# Side-chain replacements in a nanobody against a Methanosarcinales nucleotidyl transferase domain

The starting design was a nanobody (VHH) that rested all three CDR loops and some framework against a polymerase nucleotidyl transferase domain-containing protein from Methanosarcinales. Every structure and outcome described here was computed rather than measured.

Target sequence, possibly one domain of the protein: MIDKTAIRDKVVRRFLAEKMDIIVSKFNSEKLTLFGSHAWGTPTDESDIDLIIVSDVFNGQKFTGRMAQFLKEVWFSEHIDAICYTPEEFDRKKRENDTVNKAAKNGISII

Starting design: QVQLQESGGGLVQAGGSLRLSCAASGRTDSINLVGWFRQAPGKEREFVAAVLLIFDVTYNADSVKGRFTISRDNAKNTVSLQMNSLKPEDTAVYYCAAADRVTFKAEQYQYWGQGTQVTVSS

Predicted structure:
């Protein structure tokens, strides 16, 4: 069945249309999850696009530099909050952190 | 588990139009991406277009931008490819394919149709 209800969110749709090529090619992410108001809330035009990115690309990189590197490659005109994990870190964080747990359970999986 | 069936292929003259359809059945709840690939004789399978179902976002290969439009019909559980301004080089077997994630690489699509022939004569 391919009859899924489309979510009408102009900002997220524009982001996915413009940036998925770069995300797939540069980060080869195992998982890309949308969370926060754009996933389960009532977003405004100024709401952040909240993302969790899971990729082996981040192995060996300090956590504190990963979001900056992601945003440099995937620059967008609206605010993006990108939390970047390796697969092992994500598995651990979804058990330890309430926000990550909620995103894993209730977020919208793009990848 | 998921079955995809293409329809709408055929013979058409250059400059003409054709509309392909892909019907999905089975356990389709894990599919997020439905797309089209094509393969001409002696060539590798080439990405044509795809739609990300949850956001209705479409992707097109550069070679078909402006000429082909992928769309979905939620009421009929189908994805269609409208092909306009057809050229002889569009001649190929067209395959519907589905994946659980956004990808443009054929080897990462999990489900495939049997293919439908499109032939564009000069």
């Amino acid at each position: 069945m391919i009859d899924k209800t489309a979510i009408r969110d102009k900002v997220v749709r524009r982001f996915l249309a413009e940036k998925m090529d770069i995300i797939v090619s540069k980060f080869n992410s195992e998982k890309l999850t949308l969370f926060g108001s754009h996933a389960w809330g009532t977003p405004t035009d100024e709401s952040d696009i909240d993302l969790i990115i899971v990729s082996d690309v981040f192995n060996g990189q300090k956590f504190t530099g990963r979001m900056a590197q992601f945003l440099k490659e995937v620059w967008f005109s609206e605010h993006i909050d990108a939390i970047c994990y390796t697969p092992e870190e994500f598995d651990r964080k979804k058990r330890e952190n309430d926000t990550v747990n909620k995103a894993a359970k209730n977020g919208i999986s793009i990848i | 588990q998921v079955q995809l069936q293409e329809s709408g292929g055929g013979l058409v003259q250059a400059g003409g139009s054709l509309r392909l359809s892909c019907a999905a059945s089975g356990r389709t709840d894990s599919i997020n991406l439905v797309g089209w690939f094509r393969q001409a004789p002696g060539k590798e399978r080439e990405f044509v277009a795809a739609v990300l179902l949850i956001f209705d976002v479409t992707y097109n290969a550069d070679s078909v931008k402006g000429r082909f439009t992928i769309s979905r019909d939620n009421a009929k559980n189908t994805v269609s490819l409208q092909m306009n301004s057809l050229k002889p080089e569009d001649t190929a077997v067209y395959y519907c394919a589905a994946a659980d994630r956004v990808t443009f690489k054929a080897e990462q699509y999990q489900y495939w149709g049997q293919g439908t022939q499109v032939t564009v004569s000069s």

Numbering runs sequentially along each chain and follows no antibody scheme. In CDR2, binder Ile54, Phe55, Val57 and Tyr59 covered a largely nonpolar surface that included target Ile7, Ile108, Ile110 and the helix from Val12 to Met20. CDR1 and the framework held the target's N-terminal loop, while CDR3 reached target Met20, Asp21 and Ile111. Each variant was built on the best design up to that point, called the working design.

## Valine 57 to glycine

Binder Val57 lay against target Arg13, Leu16 and Ala17. With glycine there, the modelled interface deteriorated sharply, and no reliable pose emerged. Removing the side chain probably uncovered the helix and made CDR2 more flexible.

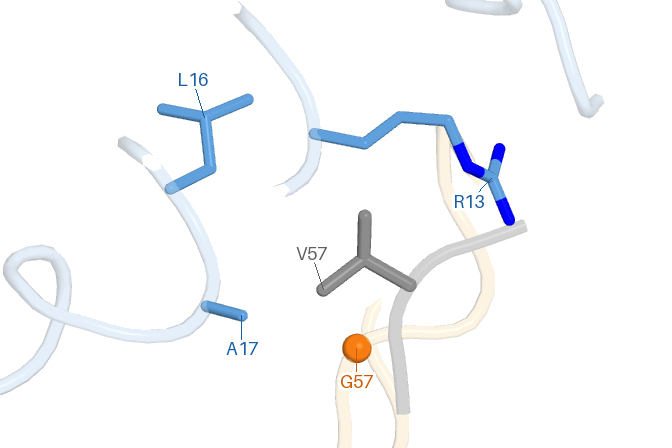
Valine 57 to glycine, with the old side chain gray, the replacement orange, and target Arg13, Leu16 and Ala17 blue. The close-ups each come from a single predicted structure, whose polar contacts are dashed; only those that persist from model to model count as bonds in the text.

## Isoleucine 54 to methionine and phenylalanine 55 to leucine

Binder Ile54 touched target Ile7 and Ile108 and shared a backbone hydrogen bond with the former. Binder Phe55 nestled among target Ile7, Val12, Arg13, Leu16, Leu34, Ile108 and Ile110. The double replacement caused a large deterioration and left the binder's placement uncertain. Leucine may have underfilled the ring's pocket, although its effect could not be separated from methionine's.

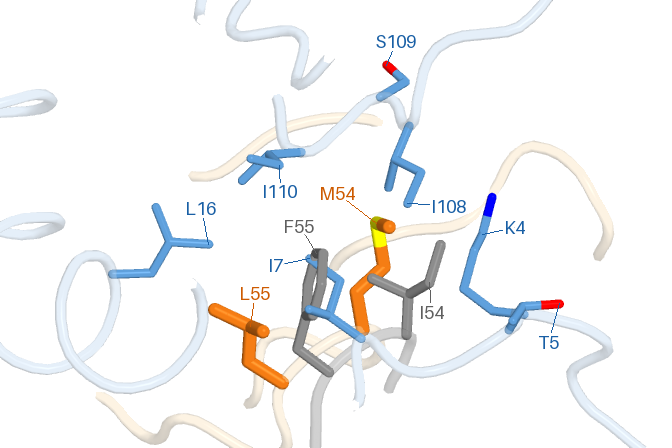
Isoleucine 54 to methionine and phenylalanine 55 to leucine, near target Ile7, Leu16, Ile108 and Ile110.

## Tyrosine 59 to arginine

Binder Tyr59 leaned on target Met20 and hydrogen-bonded to the backbone of target Leu16. Arginine made the modelled interface much worse, with no dependable pose. It can donate hydrogen bonds, but its flexible, charged side chain was probably a poor substitute for a ring against methionine.

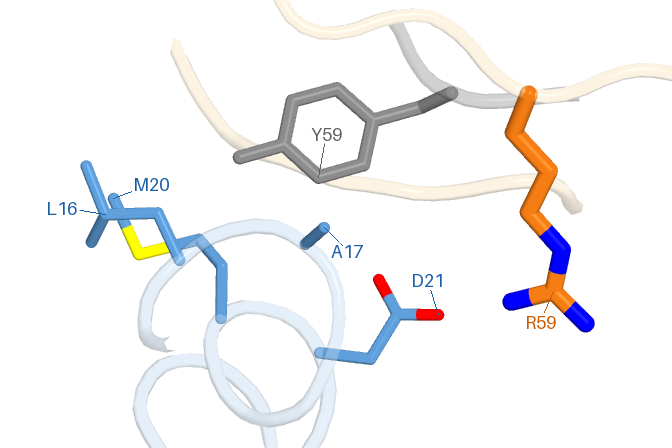
Tyrosine 59 to arginine, beside target Leu16, Ala17, Met20 and Asp21.

## Leucine 53 to isoleucine

Binder Leu53 rested against target Ile2. The modelled interface improved with isoleucine, and this variant became the working design. The new side chain only grazed Ile2, while binder Phe55 gained contact with target Ala6. Branching nearer the backbone may have adjusted how CDR2 sat.

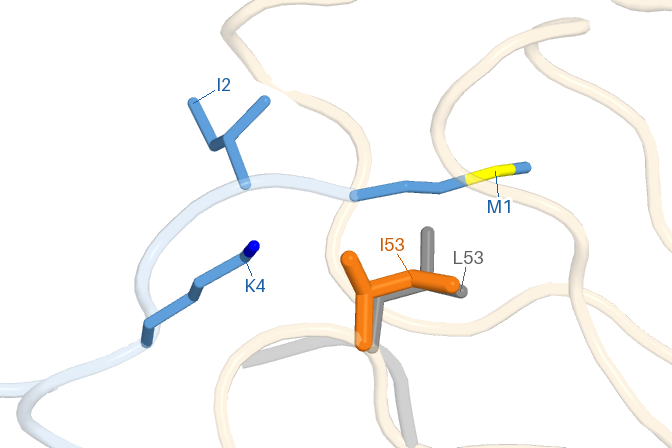
Leucine 53 to isoleucine, beside target Met1, Ile2 and Lys4.

## Isoleucine 54 to leucine and phenylalanine 55 to tyrosine

In the working design, binder Ile54 touched target Ile108, and binder Phe55 met target Ala6, Val12, Arg13, Leu16, Ile108 and Ile110. Replacing both improved the modelled interface greatly, and the pair was carried forward.

Binder Leu54 lay against target Ile7 and restored the backbone hydrogen bond seen at the start. Binder Tyr55 contacted target Ile7, Val12, Arg13, Leu16 and Ile110, keeping a hydrogen bond from its backbone to Arg13. Binder Val34, Ile53 and Arg72 gained contacts with target Ile2, while binder Asn32 lost a hydrogen bond to target Ser109. A closer fit along the N-terminal loop may explain the gain, which could not be credited to either replacement alone.

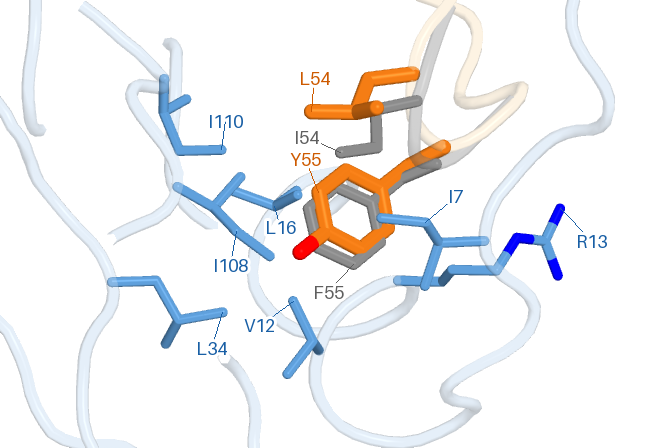
Isoleucine 54 to leucine and phenylalanine 55 to tyrosine, among target Ile7, Val12, Arg13, Leu16 and Ile110.

## Tyrosine 55 to arginine

Binder Tyr55 occupied the pocket between target Ile7, Ile110 and the helix. With arginine, the modelled interface deteriorated severely and no trustworthy pose was found. A positive charge was probably ill suited to a nonpolar site bordered by target Arg13.

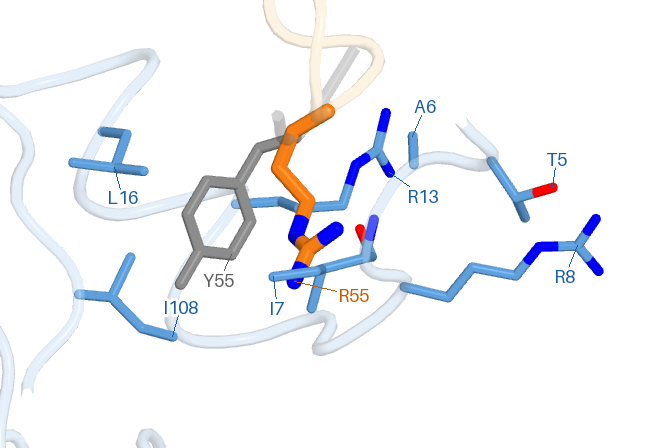
Tyrosine 55 to arginine, laid onto the earlier design's pose near target Ile7, Arg8, Arg13 and Leu16.

## Threonine 28 to methionine

Binder Thr28 by now only brushed target Met1. A large deterioration followed its replacement. Methionine made equally faint contact, binder Val34 lost target Ile2, and binder Asn32 regained its bond to target Ser109. These small shifts did not clearly explain so large an effect.

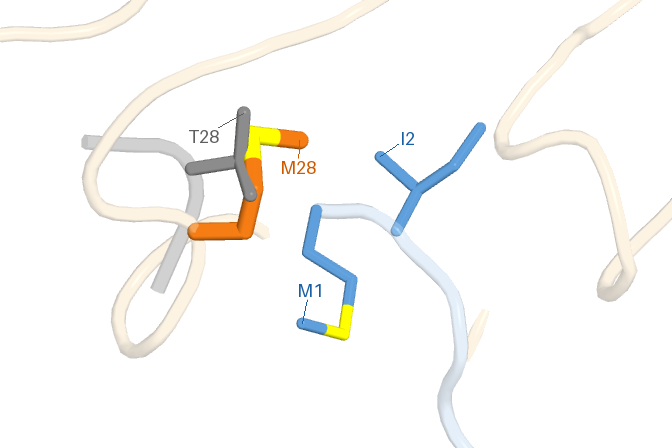
Threonine 28 to methionine, beside target Met1 and Ile2.

## Valine 34 to lysine and leucine 54 to tryptophan

Binder Val34 and Leu54 touched target Ile2 and Ile7, respectively. The modelled interface deteriorated greatly in this variant, which could not be placed reliably. A charge beside Ile2, a bulky ring beside Ile7, or both may have been responsible.

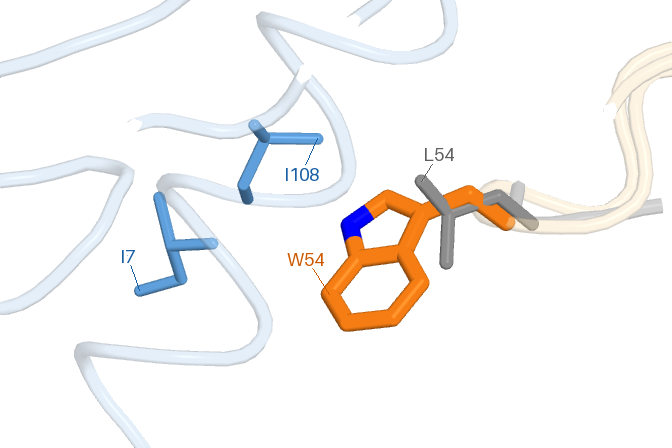
Leucine 54 to tryptophan, beside target Ile7 and Ile108.

## Isoleucine 31 to threonine

Binder Ile31 also lay against target Ile2. Threonine brought a steep deterioration and made no lasting target contact. Binder Val34 lost Ile2, and binder Leu54 lost both its packing and its hydrogen bond with target Ile7, although contacts formed elsewhere with target Ala6 and Ile110. Isoleucine's shape and nonpolar surface probably helped keep the N-terminal loop aligned.

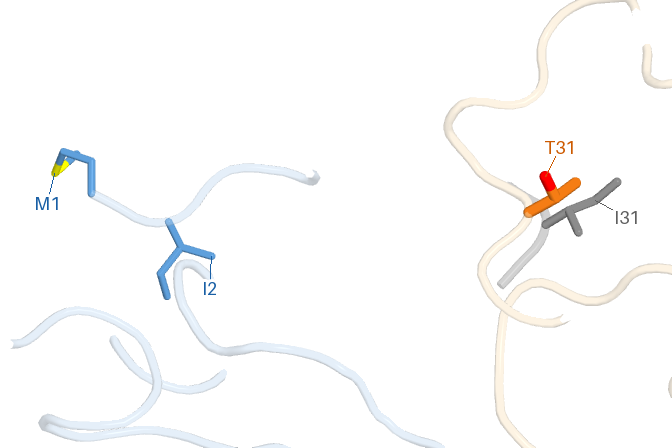
Isoleucine 31 to threonine, beside target Met1 and Ile2.

## Arginine 101 to tyrosine

Binder Arg101 rested on Ile111, at the end of the target chain. With tyrosine, the modelled interface deteriorated markedly and the pose became uncertain. This edge of the site may suit a flexible, positive side chain better than a rigid ring.

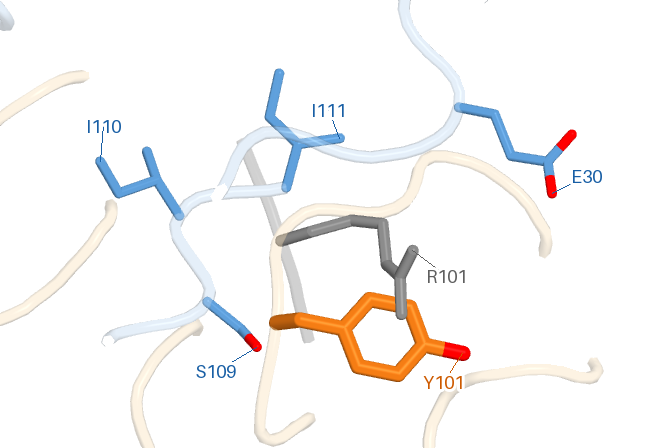
Arginine 101 to tyrosine, near target Glu30, Ser109, Ile110 and Ile111.

## Serine 30 to aspartate and isoleucine 31 to methionine

Binder Ser30 had no persistent partner, whereas binder Ile31 touched target Ile2. Together the replacements made the modelled interface far worse. Neither new residue held a target contact, binder Val34 and Leu54 again lost target Ile2 and Ile7, and binder Arg101 approached the like charge of target Lys31. The resemblance to the threonine variant suggested that losing isoleucine mattered, though aspartate may have contributed.

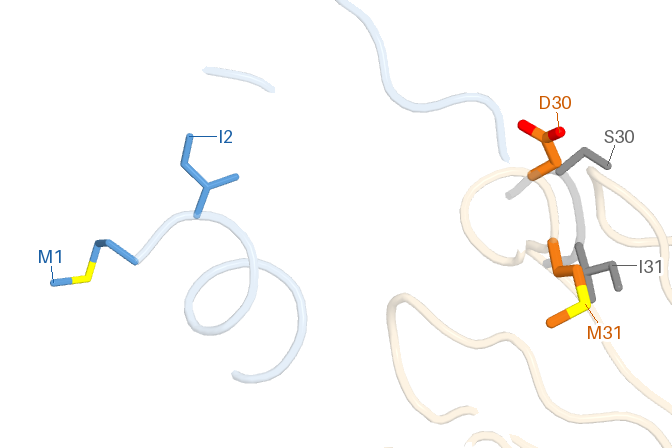
Serine 30 to aspartate and isoleucine 31 to methionine, near target Met1 and Ile2.

## Valine 102 to asparagine

Binder Val102 touched target Met20 and formed a backbone-to-backbone hydrogen bond with target Ile110. The modelled interface deteriorated heavily with asparagine, leaving no credible pose. A polar amide probably gave up water at this nonpolar spot for little return.

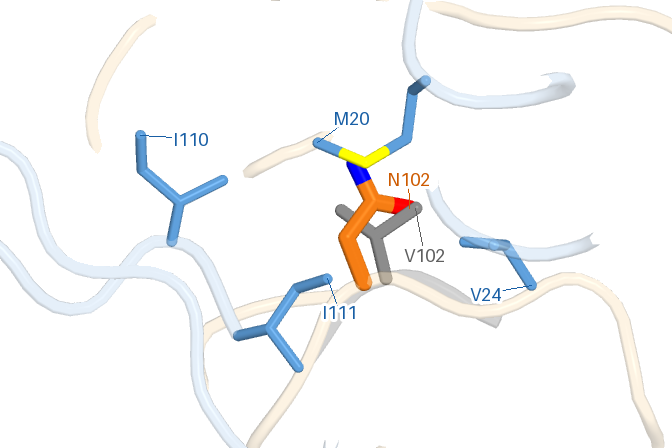
Valine 102 to asparagine, among target Met20, Val24, Ile110 and Ile111.

## Aspartate 29 to tyrosine and tyrosine 55 to methionine

Binder Asp29 scarcely reached target Met1, while binder Tyr55 filled the pocket beside target Val12 and Leu16. This variant showed a large deterioration and lacked a well-defined pose. Loss of the pocket's aromatic ring was a plausible cause, but neither replacement was tested alone.

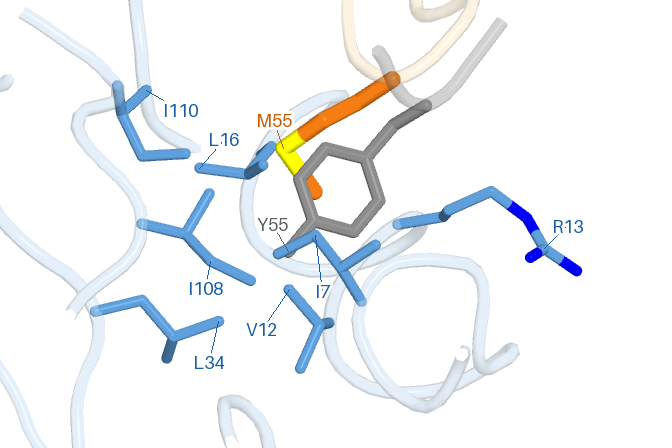
Tyrosine 55 to methionine, among target Ile7, Val12, Arg13, Leu16 and Ile110.

## Valine 34 to leucine

Binder Val34 belonged to the cluster around target Ile2. When it became leucine, the modelled interface deteriorated sharply. The new residue found no steady partner, binder Ile53 lost Ile2, and binder Leu54 lost its packing and hydrogen bond with target Ile7. With these neighbours, the longer side chain may have displaced CDR2.

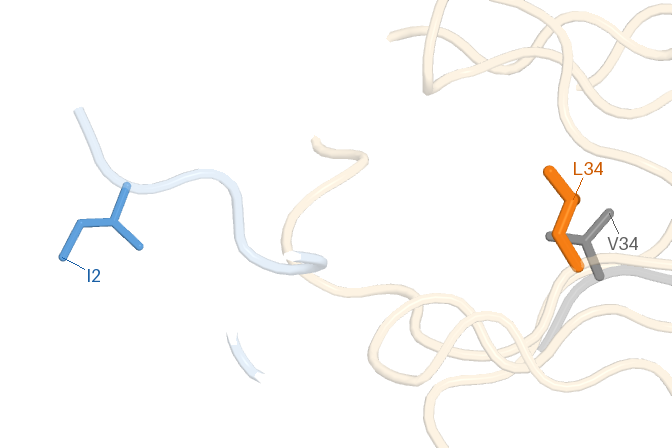
Valine 34 to leucine, beside target Ile2.

## Arginine 101 to phenylalanine

Binder Arg101 lay against target Ile111. The modelled interface deteriorated greatly with phenylalanine, although the ring kept that contact. The contacts therefore offered no explanation, but both aromatic replacements suggested a role for arginine's charge or flexibility.

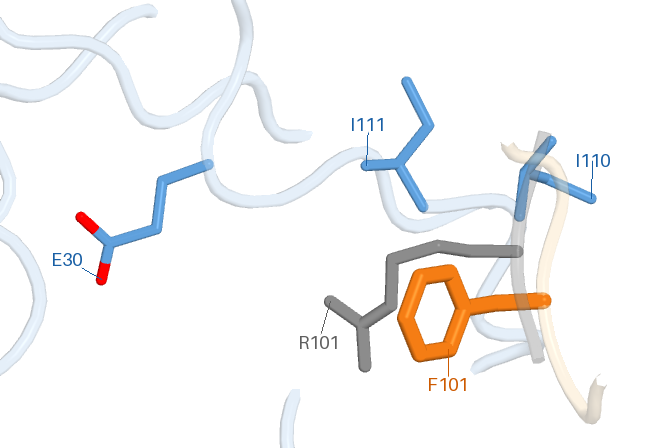
Arginine 101 to phenylalanine, near target Glu30, Ile110 and Ile111.

## Valine 34 to leucine and leucine 54 to isoleucine

Binder Val34 met target Ile2, and binder Leu54 held target Ile7 through both side chain and backbone. With both replaced, the modelled interface was essentially unchanged, and the working design was retained. Binder Leu34 only skimmed Ile2, but binder Ile54 kept both interactions with Ile7. Since Leu34 alone had been so damaging, isoleucine at 54 apparently compensated for it, suggesting that the two positions were coupled.

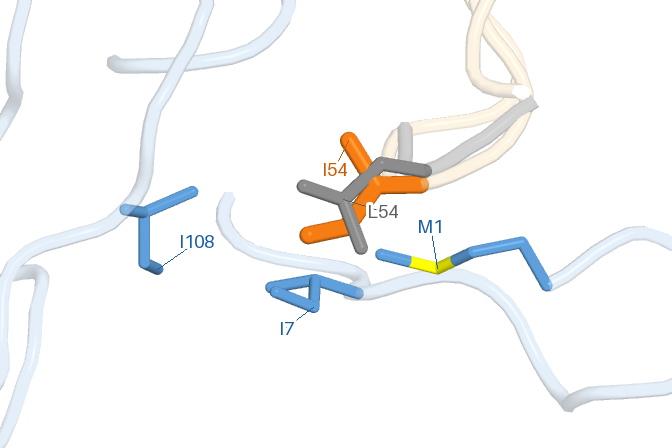
Leucine 54 to isoleucine, near target Met1, Ile7 and Ile108.

## The resulting design and the target's preferences

The best design carried leucine 53 to isoleucine, isoleucine 54 to leucine and phenylalanine 55 to tyrosine. Its modelled interface was greatly improved over the start and was predicted with confidence.

Final design: QVQLQESGGGLVQAGGSLRLSCAASGRTDSINLVGWFRQAPGKEREFVAAVLILYDVTYNADSVKGRFTISRDNAKNTVSLQMNSLKPEDTAVYYCAAADRVTFKAEQYQYWGQGTQVTVSS

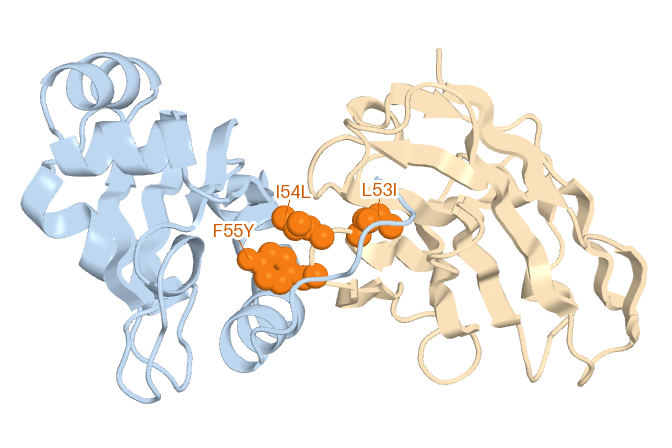
The final complex, with the target pale blue, the binder pale orange and the side chains that differ from the start as orange spheres.

The predictions favored an interface centred on CDR2, with an aromatic ring at binder position 55 between target Ile7, Val12, Leu16 and Ile110. The best combination was Tyr55 with Ile53 and Leu54, the last pairing its backbone with target Ile7. Along the target helix, they favored small nonpolar side chains at binder 57 and 102 and tyrosine at 59, with arginine at 101 beside the target's C-terminus. Around target Ile2, they favored the β-branched binder residues Ile31, Val34 and Ile53, while framework Arg72 and Asn77 hydrogen-bonded to the target loop's backbone.

The predictions disfavored arginine at binder 55 or 59, glycine at 57, asparagine at 102, threonine at 31, aromatic rings at 101 and methionine at 28. Added nonpolar bulk was no general remedy, since even one extra carbon at position 34 was tolerated only alongside a change at 54.